# Editing a nanobody against a Patulibacter DUF559 protein

The starting design is a 114-residue nanobody (VHH) modelled against a DUF559 domain-containing protein from Patulibacter. None of these binders has been made or assayed, so every structure and binding effect is a prediction.

Target sequence: MHRTASEFERQLLTLVREHGLPLPLVNEIVLGFEVDFLWPDAGLVVEADGERWHAGDDRRRRDRQRDAALVAAGLTVLRIGWHQLTETPLTLVEQLRARLLPSSGLRRA

Starting nanobody: DVQLQESGGGLVQAGGSLRLSCAASGSLLKYIYVGWWRQAPGKEREFVARITRRGATNLADSVKGRFTISIDSAENTLALQMNRLKPEDTAVYYCFALGSGMYWGQGTQVTVSS

Predicted structure:
Amino acid sequence: MHRTASEFERQLLTLVREHGLPLPLVNEIVLGFEVDFLWPDAGLVVEADGERWHAGDDRRRRDRQRDAALVAAGLTVLRIGWHQLTETPLTLVEQLRARLLPSSGLRRA
Amino acid sequence: DVQLQESGGGLVQAGGSLRLSCAASGSLLKYIYVGWWRQAPGKEREFVARITRRGATNLADSVKGRFTISIDSAENTLALQMNRLKPEDTAVYYCFALGSGMYWGQGTQVTVSS
Repeated sequence: MHRTASEFERQLLTLVREHGLPLPLVNEIVLGFEVDFLWPDAGLVVEADGERWHAGDDRRRRDRQRDAALVAAGLTVLRIGWHQLTETPLTLVEQLRARLLPSSGLRRA
Repeated sequence: DVQLQESGGGLVQAGGSLRLSCAASGSLLKYIYVGWWRQAPGKEREFVARITRRGATNLADSVKGRFTISIDSAENTLALQMNRLKPEDTAVYYCFALGSGMYWGQGTQVTVSS
């Protein structure tokens, strides 16, 4: 299987749908950045960490600057790699559920 | 690019109320968020409130229970109702819209006297 941005998108959307989570906006332009997934009501951005052979320090610096700009605008940024999606998907679902469906202090079992 | 114009600022006594409005040159509903930030003299700009197209709101802890944000889609205006105002609410209030970029109004002064 070829691990591409499109395949990550498909698998994440499948996981979200299968577990009854709200659907995100995909590839939305925010502050001049194309973000992979955005849940506007929750203020959550999810970015695929898809490259295994990484760019140098300049790319990591730009990623940190991009994240800082999104955070400064009041958004939470979560980076998710293929390992989380394929090997620990239920843990990922619970991370997303906690951010997308926060309780008001009351939690149903 | 959207043009944003604030109105409704002014001088009010502590405990009073004020309603800010923001008119936009294009539909506010095309933006991911619209809302308000404020800046007191010598301080960094701080988040006040935002609202999404679906009506979900988020307010800063310092204004929760006192401020309400809303969109009037018929008039294409964003409003901030500010109740029980305190001197520390004194600031220039900026309307903002967030989408592909972040767009700001010119600001309106709110001054709360004791």

Numbering runs sequentially along each chain rather than following an antibody scheme.

All three binder loops reach the target. In CDR1, Ile32 lies against target Glu28, Leu38 and Pro40, while Tyr33 rests on Pro40 and Leu75 and hydrogen-bonds to the Pro40 backbone. CDR2 gathers around target Asp41: Thr52 hydrogen-bonds to it, Arg54 forms a salt bridge and Ala56 sits against it. Nearby, binder Arg50 bonds to the backbone of target Gly74. In CDR3, Leu98 meets target Val30 and Met102 meets Leu31, and framework Trp37 touches target Ala73.

Each trial edits the best design so far, the incumbent. Edits carry forward only when the variant beats it.

## Trial 1: R54S/G101R

For R54S/G101R, the model expects binding to rise. In CDR2, Ser54 replaces the arginine's salt bridge to target Asp41 with a hydrogen bond. In CDR3, Arg101 grazes target Leu31 where glycine had no lasting contact, and binder Trp37 picks up target Ala72.

A short hydroxyl side chain may satisfy Asp41 without the cost of immobilizing a long arginine, but the edits arrive together and neither can take the credit. Both carry forward.

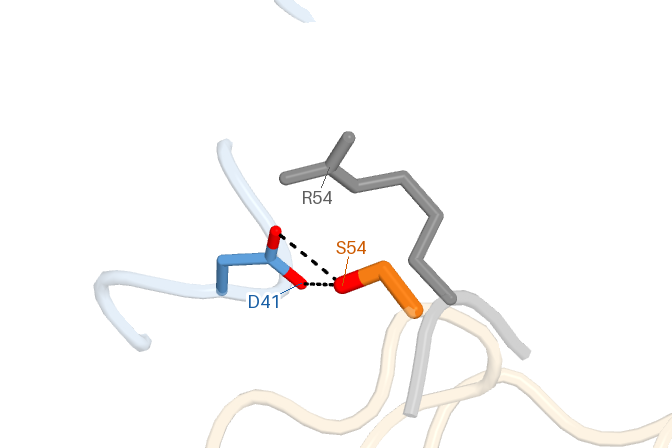
R54S beside target Asp41, with the old side chain in gray, the new one in orange and target residues in blue. Only one of the repeated predictions is pictured each time, with dashes for its possible hydrogen bonds; the text follows the consensus of the predictions, so the two can differ.

## Trial 2: N58Y/R101I

If N58Y/R101I is engineered into this binder, the target is predicted to find it an essentially unchanged partner. At CDR2 position 58, asparagine's faint contact with target Asp41 gives way to equally faint tyrosine contacts with Gly74, Arg107 and Arg108. Ile101 loses the arginine's brush with target Leu31. Both positions seem peripheral, and the incumbent stays.

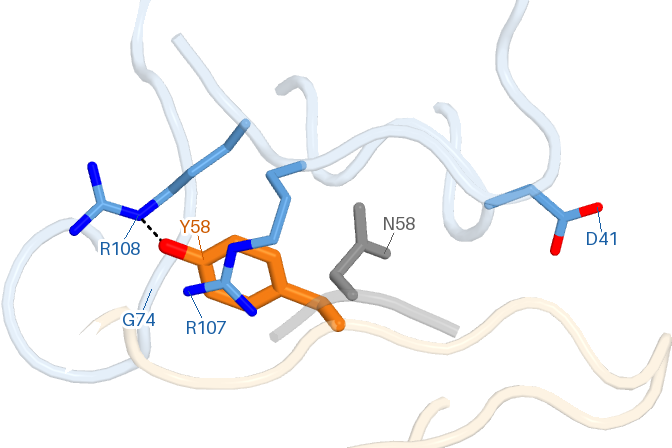
N58Y with target Asp41, Gly74, Arg107 and Arg108.

## Trial 3: L59E/S100E

If L59E/S100E is tested, it is expected to come out about level with the incumbent. CDR2 position 59 has no sustained target contact as leucine or glutamate. In CDR3, Ser100 lies against target Ile29 and makes backbone hydrogen bonds with Leu31 and Gly32, whereas Glu100 only skims Ile29 and Gly32. The contacts don't explain why losing those bonds costs so little. Neither edit is kept.

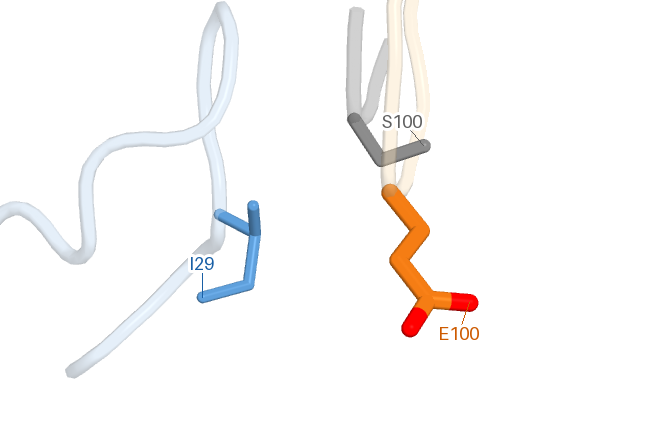
S100E near target Ile29.

## Trial 4: Y33F

Against the target, the Y33F variant is predicted to perform better than the incumbent. Removing the hydroxyl from this CDR1 residue sacrifices its hydrogen bond to the target Pro40 backbone, but the ring keeps Pro40 and Leu75 and adds Gly43. Other binder residues adjust too: Ile32 trades target Pro40 for Val30, Leu98 gains Ala73, and Met102 lets go of Leu31.

This patch is mostly nonpolar, so a plain ring probably settles in better than one whose hydroxyl must shed water and find a partner. Y33F joins the incumbent.

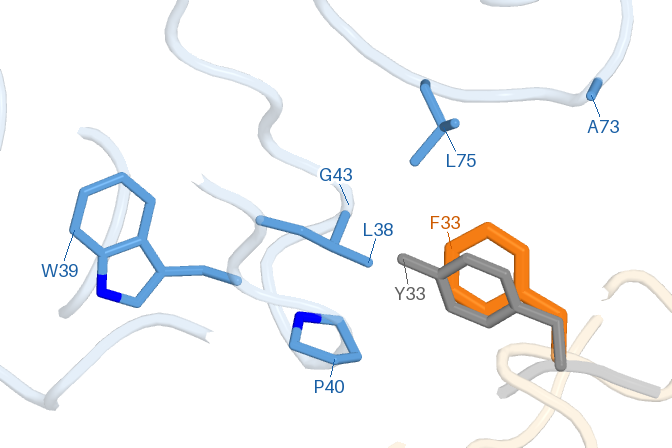
Y33F among target Leu38, Trp39, Pro40, Gly43, Ala73 and Leu75.

## Trial 5: I32V/N58V

In the I32V/N58V variant, the computed bond with the target is stronger than in the incumbent. In CDR1, Ile32 touches target Val30 and Leu38, while the smaller Val32 sits on Leu38 and Pro40. Position 58 makes no steady contact before or after.

Valine keeps the branched, nonpolar character of isoleucine and may fit this spot more comfortably, although an indirect effect of Val58 on CDR2 cannot be excluded. Both edits are kept.

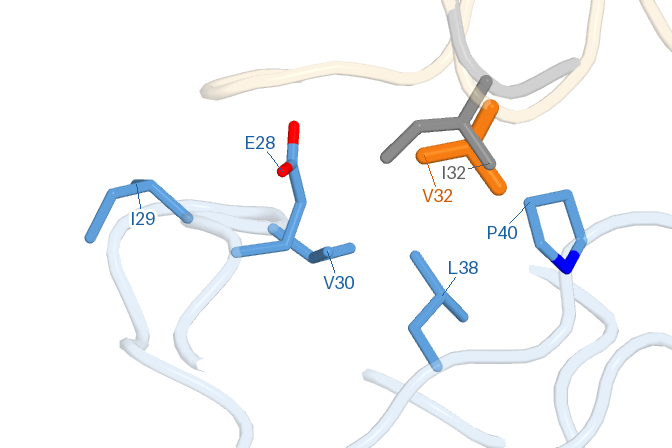
I32V with target Glu28, Ile29, Val30, Leu38 and Pro40.

## Trial 6: A56Y/L98F

For A56Y/L98F, the model expects binding to fall sharply. In the incumbent, Ala56 sits against target Asp41, and Leu98 nestles among Val30, Leu31 and Ala73. The variant yields no reliable binding pose, so its contacts cannot be read. Crowding is plausible, since both edits put aromatic rings where smaller side chains already reach the target, but either could be responsible. Both are dropped.

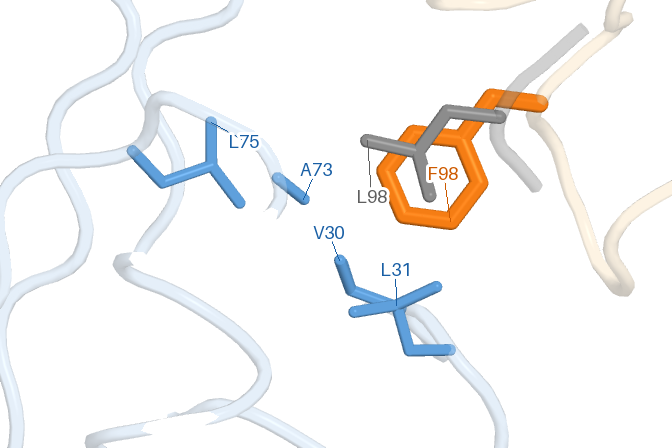
L98F with target Val30, Leu31, Ala73 and Leu75.

## Trial 7: Y31F

If Y31F is engineered into this binder, the target is predicted to find it much the same partner. Neither ring at this CDR1 position holds a target contact, so the hydroxyl presumably contributes little. Binder Phe33 loses touch with target Gly43 at no evident cost. The incumbent stands.

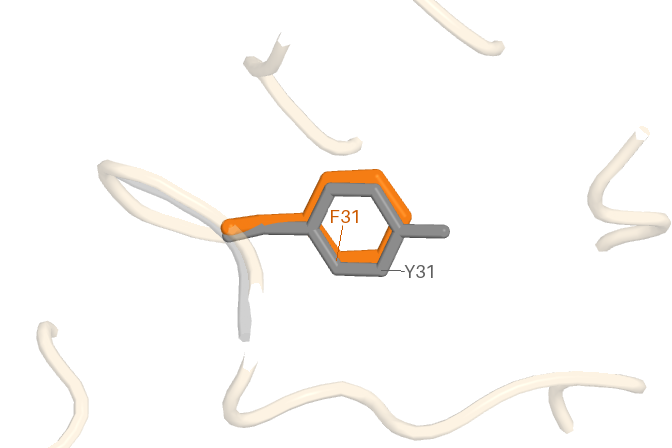
Y31F, with no target residue close enough to draw.

## Trial 8: A56R/L98N

If A56R/L98N is tested, it is expected to come out behind the incumbent. Arg56 lies against target Asp41 as alanine did, without forming a salt bridge. Asn98 gives up leucine's nonpolar contacts with target Val30, Leu31 and Ala73 and hydrogen-bonds to the backbone of Ile29 and Leu31.

The pose shifts. Binder Val32 moves from target Leu38 to Glu28, Phe33 exchanges Gly43 for Leu38 and Pro40, and Gly99 loses its backbone bond with Leu31. The new polar bonds may be poor compensation for the leucine's packing, though Arg56 could share the blame. The pair is discarded.

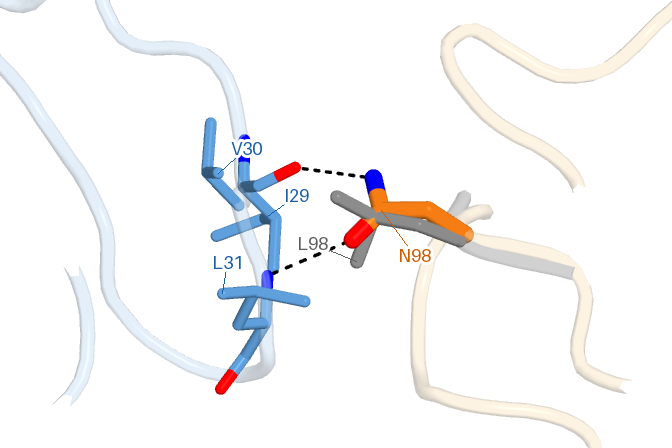
L98N with target Ile29, Val30 and Leu31, the old binder laid onto the new pose.

## Trial 9: L98K/S100Q/R101S

Against the target, the L98K/S100Q/R101S variant is predicted to perform far worse than the incumbent. Lys98 forms a salt bridge with target Glu28, bonds to the Ile29 backbone and lies along Ile29 and Val30, abandoning Leu31 and Ala73. Gln100 loses serine's backbone bonds with target Leu31 and Gly32. Both it and Ser101 merely graze Ile29.

The binder moves as well: Val32 leaves target Leu38 for Leu25, Phe33 loses Gly43 and Leu75, and framework Trp37 and Phe47 meet Ala73. The blame cannot be divided among the edits, but the salt bridge apparently does not make up for the disturbed nonpolar interface. None is kept.

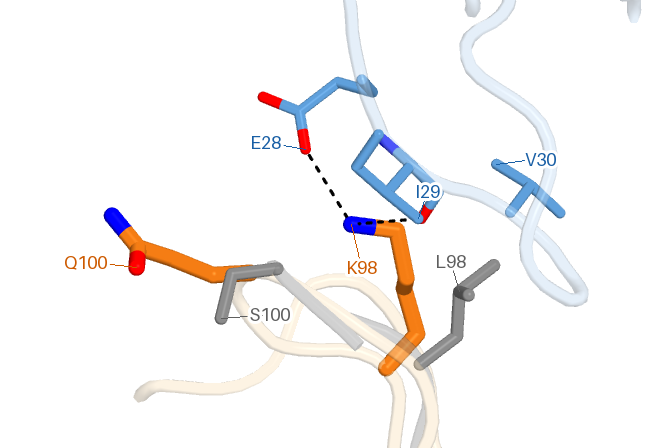
L98K and S100Q with target Glu28, Ile29 and Val30, the old binder laid onto the new pose.

## Trial 10: G99P

In the G99P variant, the predicted bond with the target is much weaker than in the incumbent. Gly99 in CDR3 makes a backbone hydrogen bond with target Leu31, and with proline there the model finds no convincing pose. Proline lacks an amide hydrogen and restricts backbone angles, either of which could stop the loop from pairing with the target. Glycine stays.

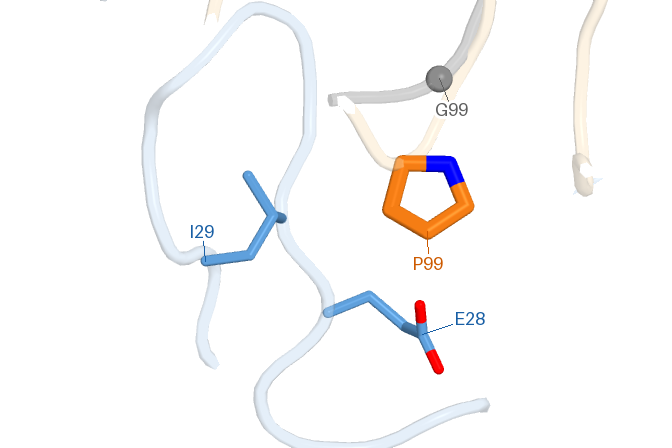
G99P near target Glu28 and Ile29.

## Trial 11: R53K

For R53K, the model expects binding to hold. This CDR2 position keeps its positive charge and has no persistent target contact in either form, which probably explains the indifference. Binder Phe33 again slips off target Gly43. The edit is not adopted.

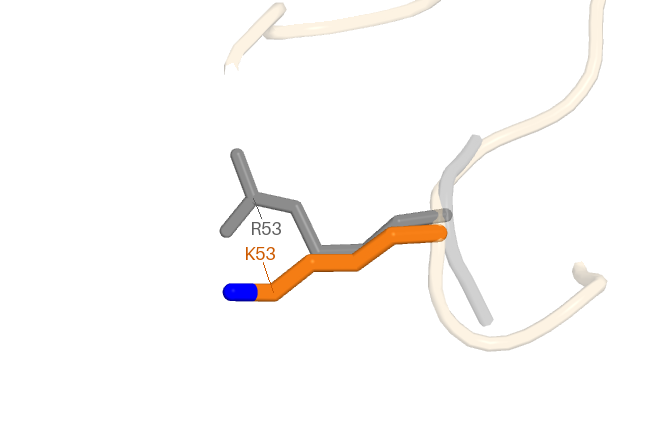
R53K, with no target residue within drawing range.

## Trial 12: Y31F/R53K/T57Y

If Y31F/R53K/T57Y is engineered into this binder, the target is predicted to find it a tighter partner. Phe31 and Lys53 still make no steady contact, and Phe33 loses target Gly43. The new contacts come from CDR2 position 57, where threonine had none and tyrosine lies against target Arg107, Arg108 and Ala109, the end of the chain shown.

A broad aromatic ring suits the long side chains and flat charged groups of arginines. Since Y31F and R53K were each neutral alone, Tyr57 is the likely source of the gain, although it is never tried by itself. All three carry forward.

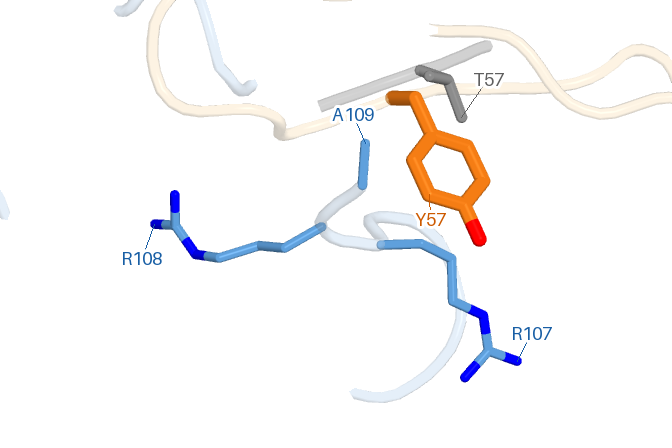
T57Y with target Arg107, Arg108 and Ala109.

## Trial 13: F33Y/G55V

If F33Y/G55V is tested, it is expected to fall behind the incumbent. Tyr33 keeps the contact with target Leu75, and its restored hydroxyl bonds to the Ala73 backbone. In CDR2, Val55 retains glycine's backbone bond with target Ala109 and adds side-chain contact there.

The added contacts don't explain the decline. It agrees with the preference for phenylalanine in trial 4, but valine might also strain a turn that suits glycine. Both edits are rejected.

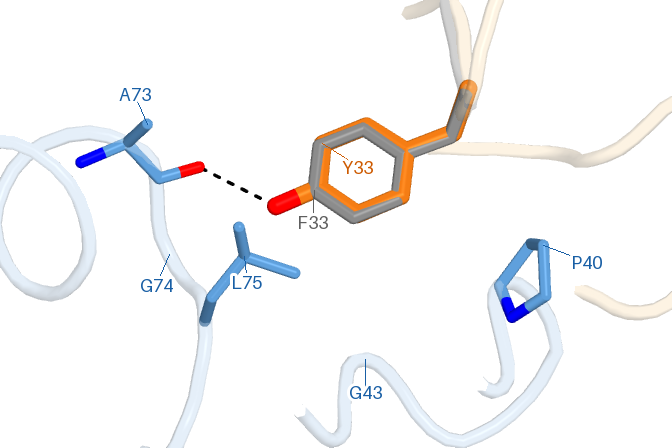
F33Y with target Pro40, Gly43, Ala73, Gly74 and Leu75.

## Trial 14: L98W

Against the target, the L98W variant is computed to do far worse than the incumbent. Leu98 now reaches target Val30, Leu31, Ala73 and Leu75, while tryptophan keeps only Val30 and Leu31. The pose shifts, binder Gly99 and Ser100 lose their backbone bonds with target Leu31, and Val32 comes off Leu38. New contacts from Phe33 to target Leu38 and Pro40, and from Trp37 to Ala73, do not compensate.

This single edit suggests that nonpolar character is not enough here, and that the side chain must also fit. Leucine stays.

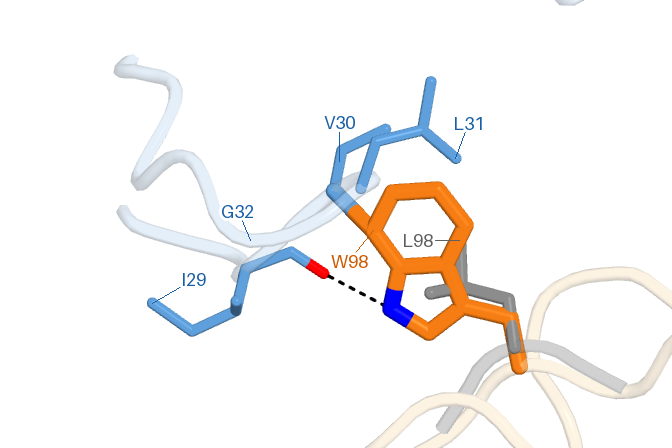
L98W with target Ile29, Val30, Leu31 and Gly32, the old binder laid onto the new pose.

## Trial 15: V32L/S100N

In the V32L/S100N variant, the modelled bond with the target is far weaker than in the incumbent. Leu32 keeps target Leu38 but swaps Pro40 for Val30, much as isoleucine sat before trial 5. Asn100 preserves the backbone bonds with target Leu31 and Gly32. Leucine may be a poor fit at position 32, but such modest contact changes don't account for so large a drop, and neither edit is isolated. The incumbent remains.

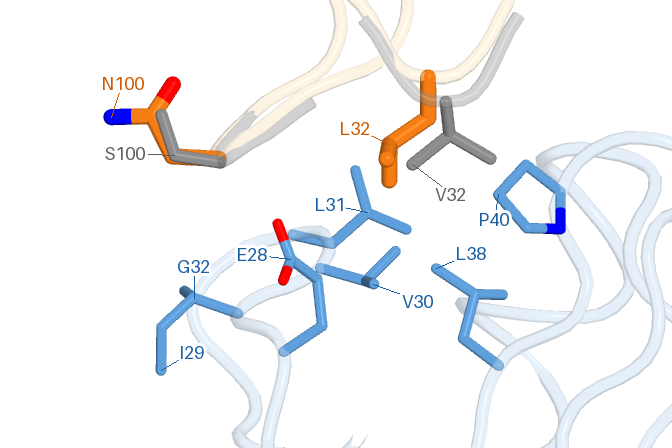
V32L and S100N with target Glu28 through Gly32, Leu38 and Pro40.

## Trial 16: S54T

For S54T, the model expects binding to stay about the same. Threonine keeps serine's hydrogen bond to target Asp41 and adds one to Arg108, which binder Ala56 now also touches. Bonds to a flexible, probably exposed arginine may be worth little, because water competes for them. Serine is retained.

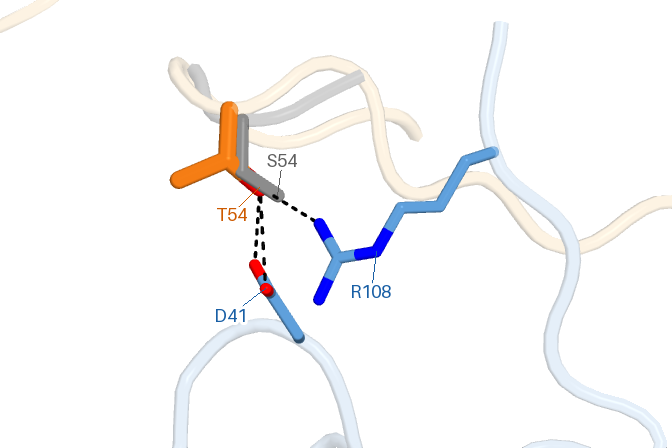
S54T with target Asp41 and Arg108.

## The best design

The overall best is the trial 12 variant, which differs from the start by Y31F/I32V/Y33F/R53K/R54S/T57Y/N58V/G101R. It is predicted to bind far better than the starting nanobody, and the model is confident in its interface.

Final nanobody: DVQLQESGGGLVQAGGSLRLSCAASGSLLKFVFVGWWRQAPGKEREFVARITKSGAYVLADSVKGRFTISIDSAENTLALQMNRLKPEDTAVYYCFALGSRMYWGQGTQVTVSS

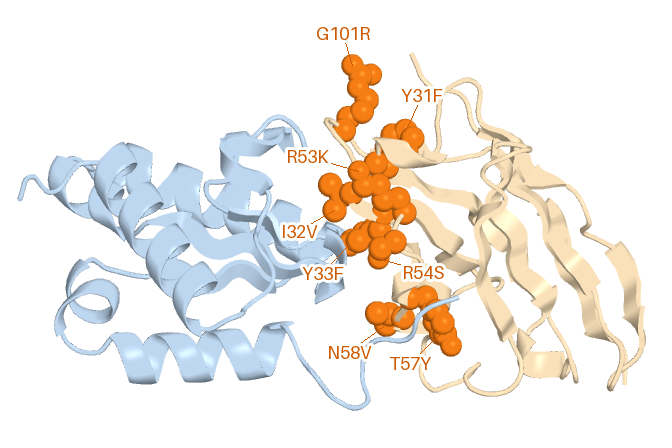
The final complex, with the target in pale blue, the binder in pale orange and side chains that differ from the start as orange spheres.

## What the predictions favor

The predictions favor closely fitted nonpolar side chains at the center of the interface. Binder Leu98 spans target Val30, Leu31, Ala73 and Leu75, and every variant that replaces it, whether with an aromatic, polar or charged residue, loses ground. In CDR1, they favor phenylalanine over tyrosine at position 33, against target Leu75, and lean toward a compact valine at 32, against Leu38 and Pro40.

In CDR3, binder Gly99 and Ser100 pair with the target backbone at Leu31 and Gly32, with position 99 appearing the more sensitive. In CDR2, small residues suit target Asp41: Thr52 and a serine or threonine at 54 supply hydrogen bonds, with Ala56 alongside. Binder Arg50 and Gly55 bond to the target backbone at Gly74 and Ala109, and an aromatic ring at 57 appears to extend the interface over Arg107, Arg108 and Ala109. Binder positions 31, 53, 58, 59 and 101 make little contact and seem more tolerant.

The predictions argue against proline at binder position 99, extra bulk at 98 and, less certainly, larger side chains at 32 and 56. They also discourage trading well-fitted nonpolar contacts for hydrogen bonds or salt bridges, which do not repay the loss in these variants.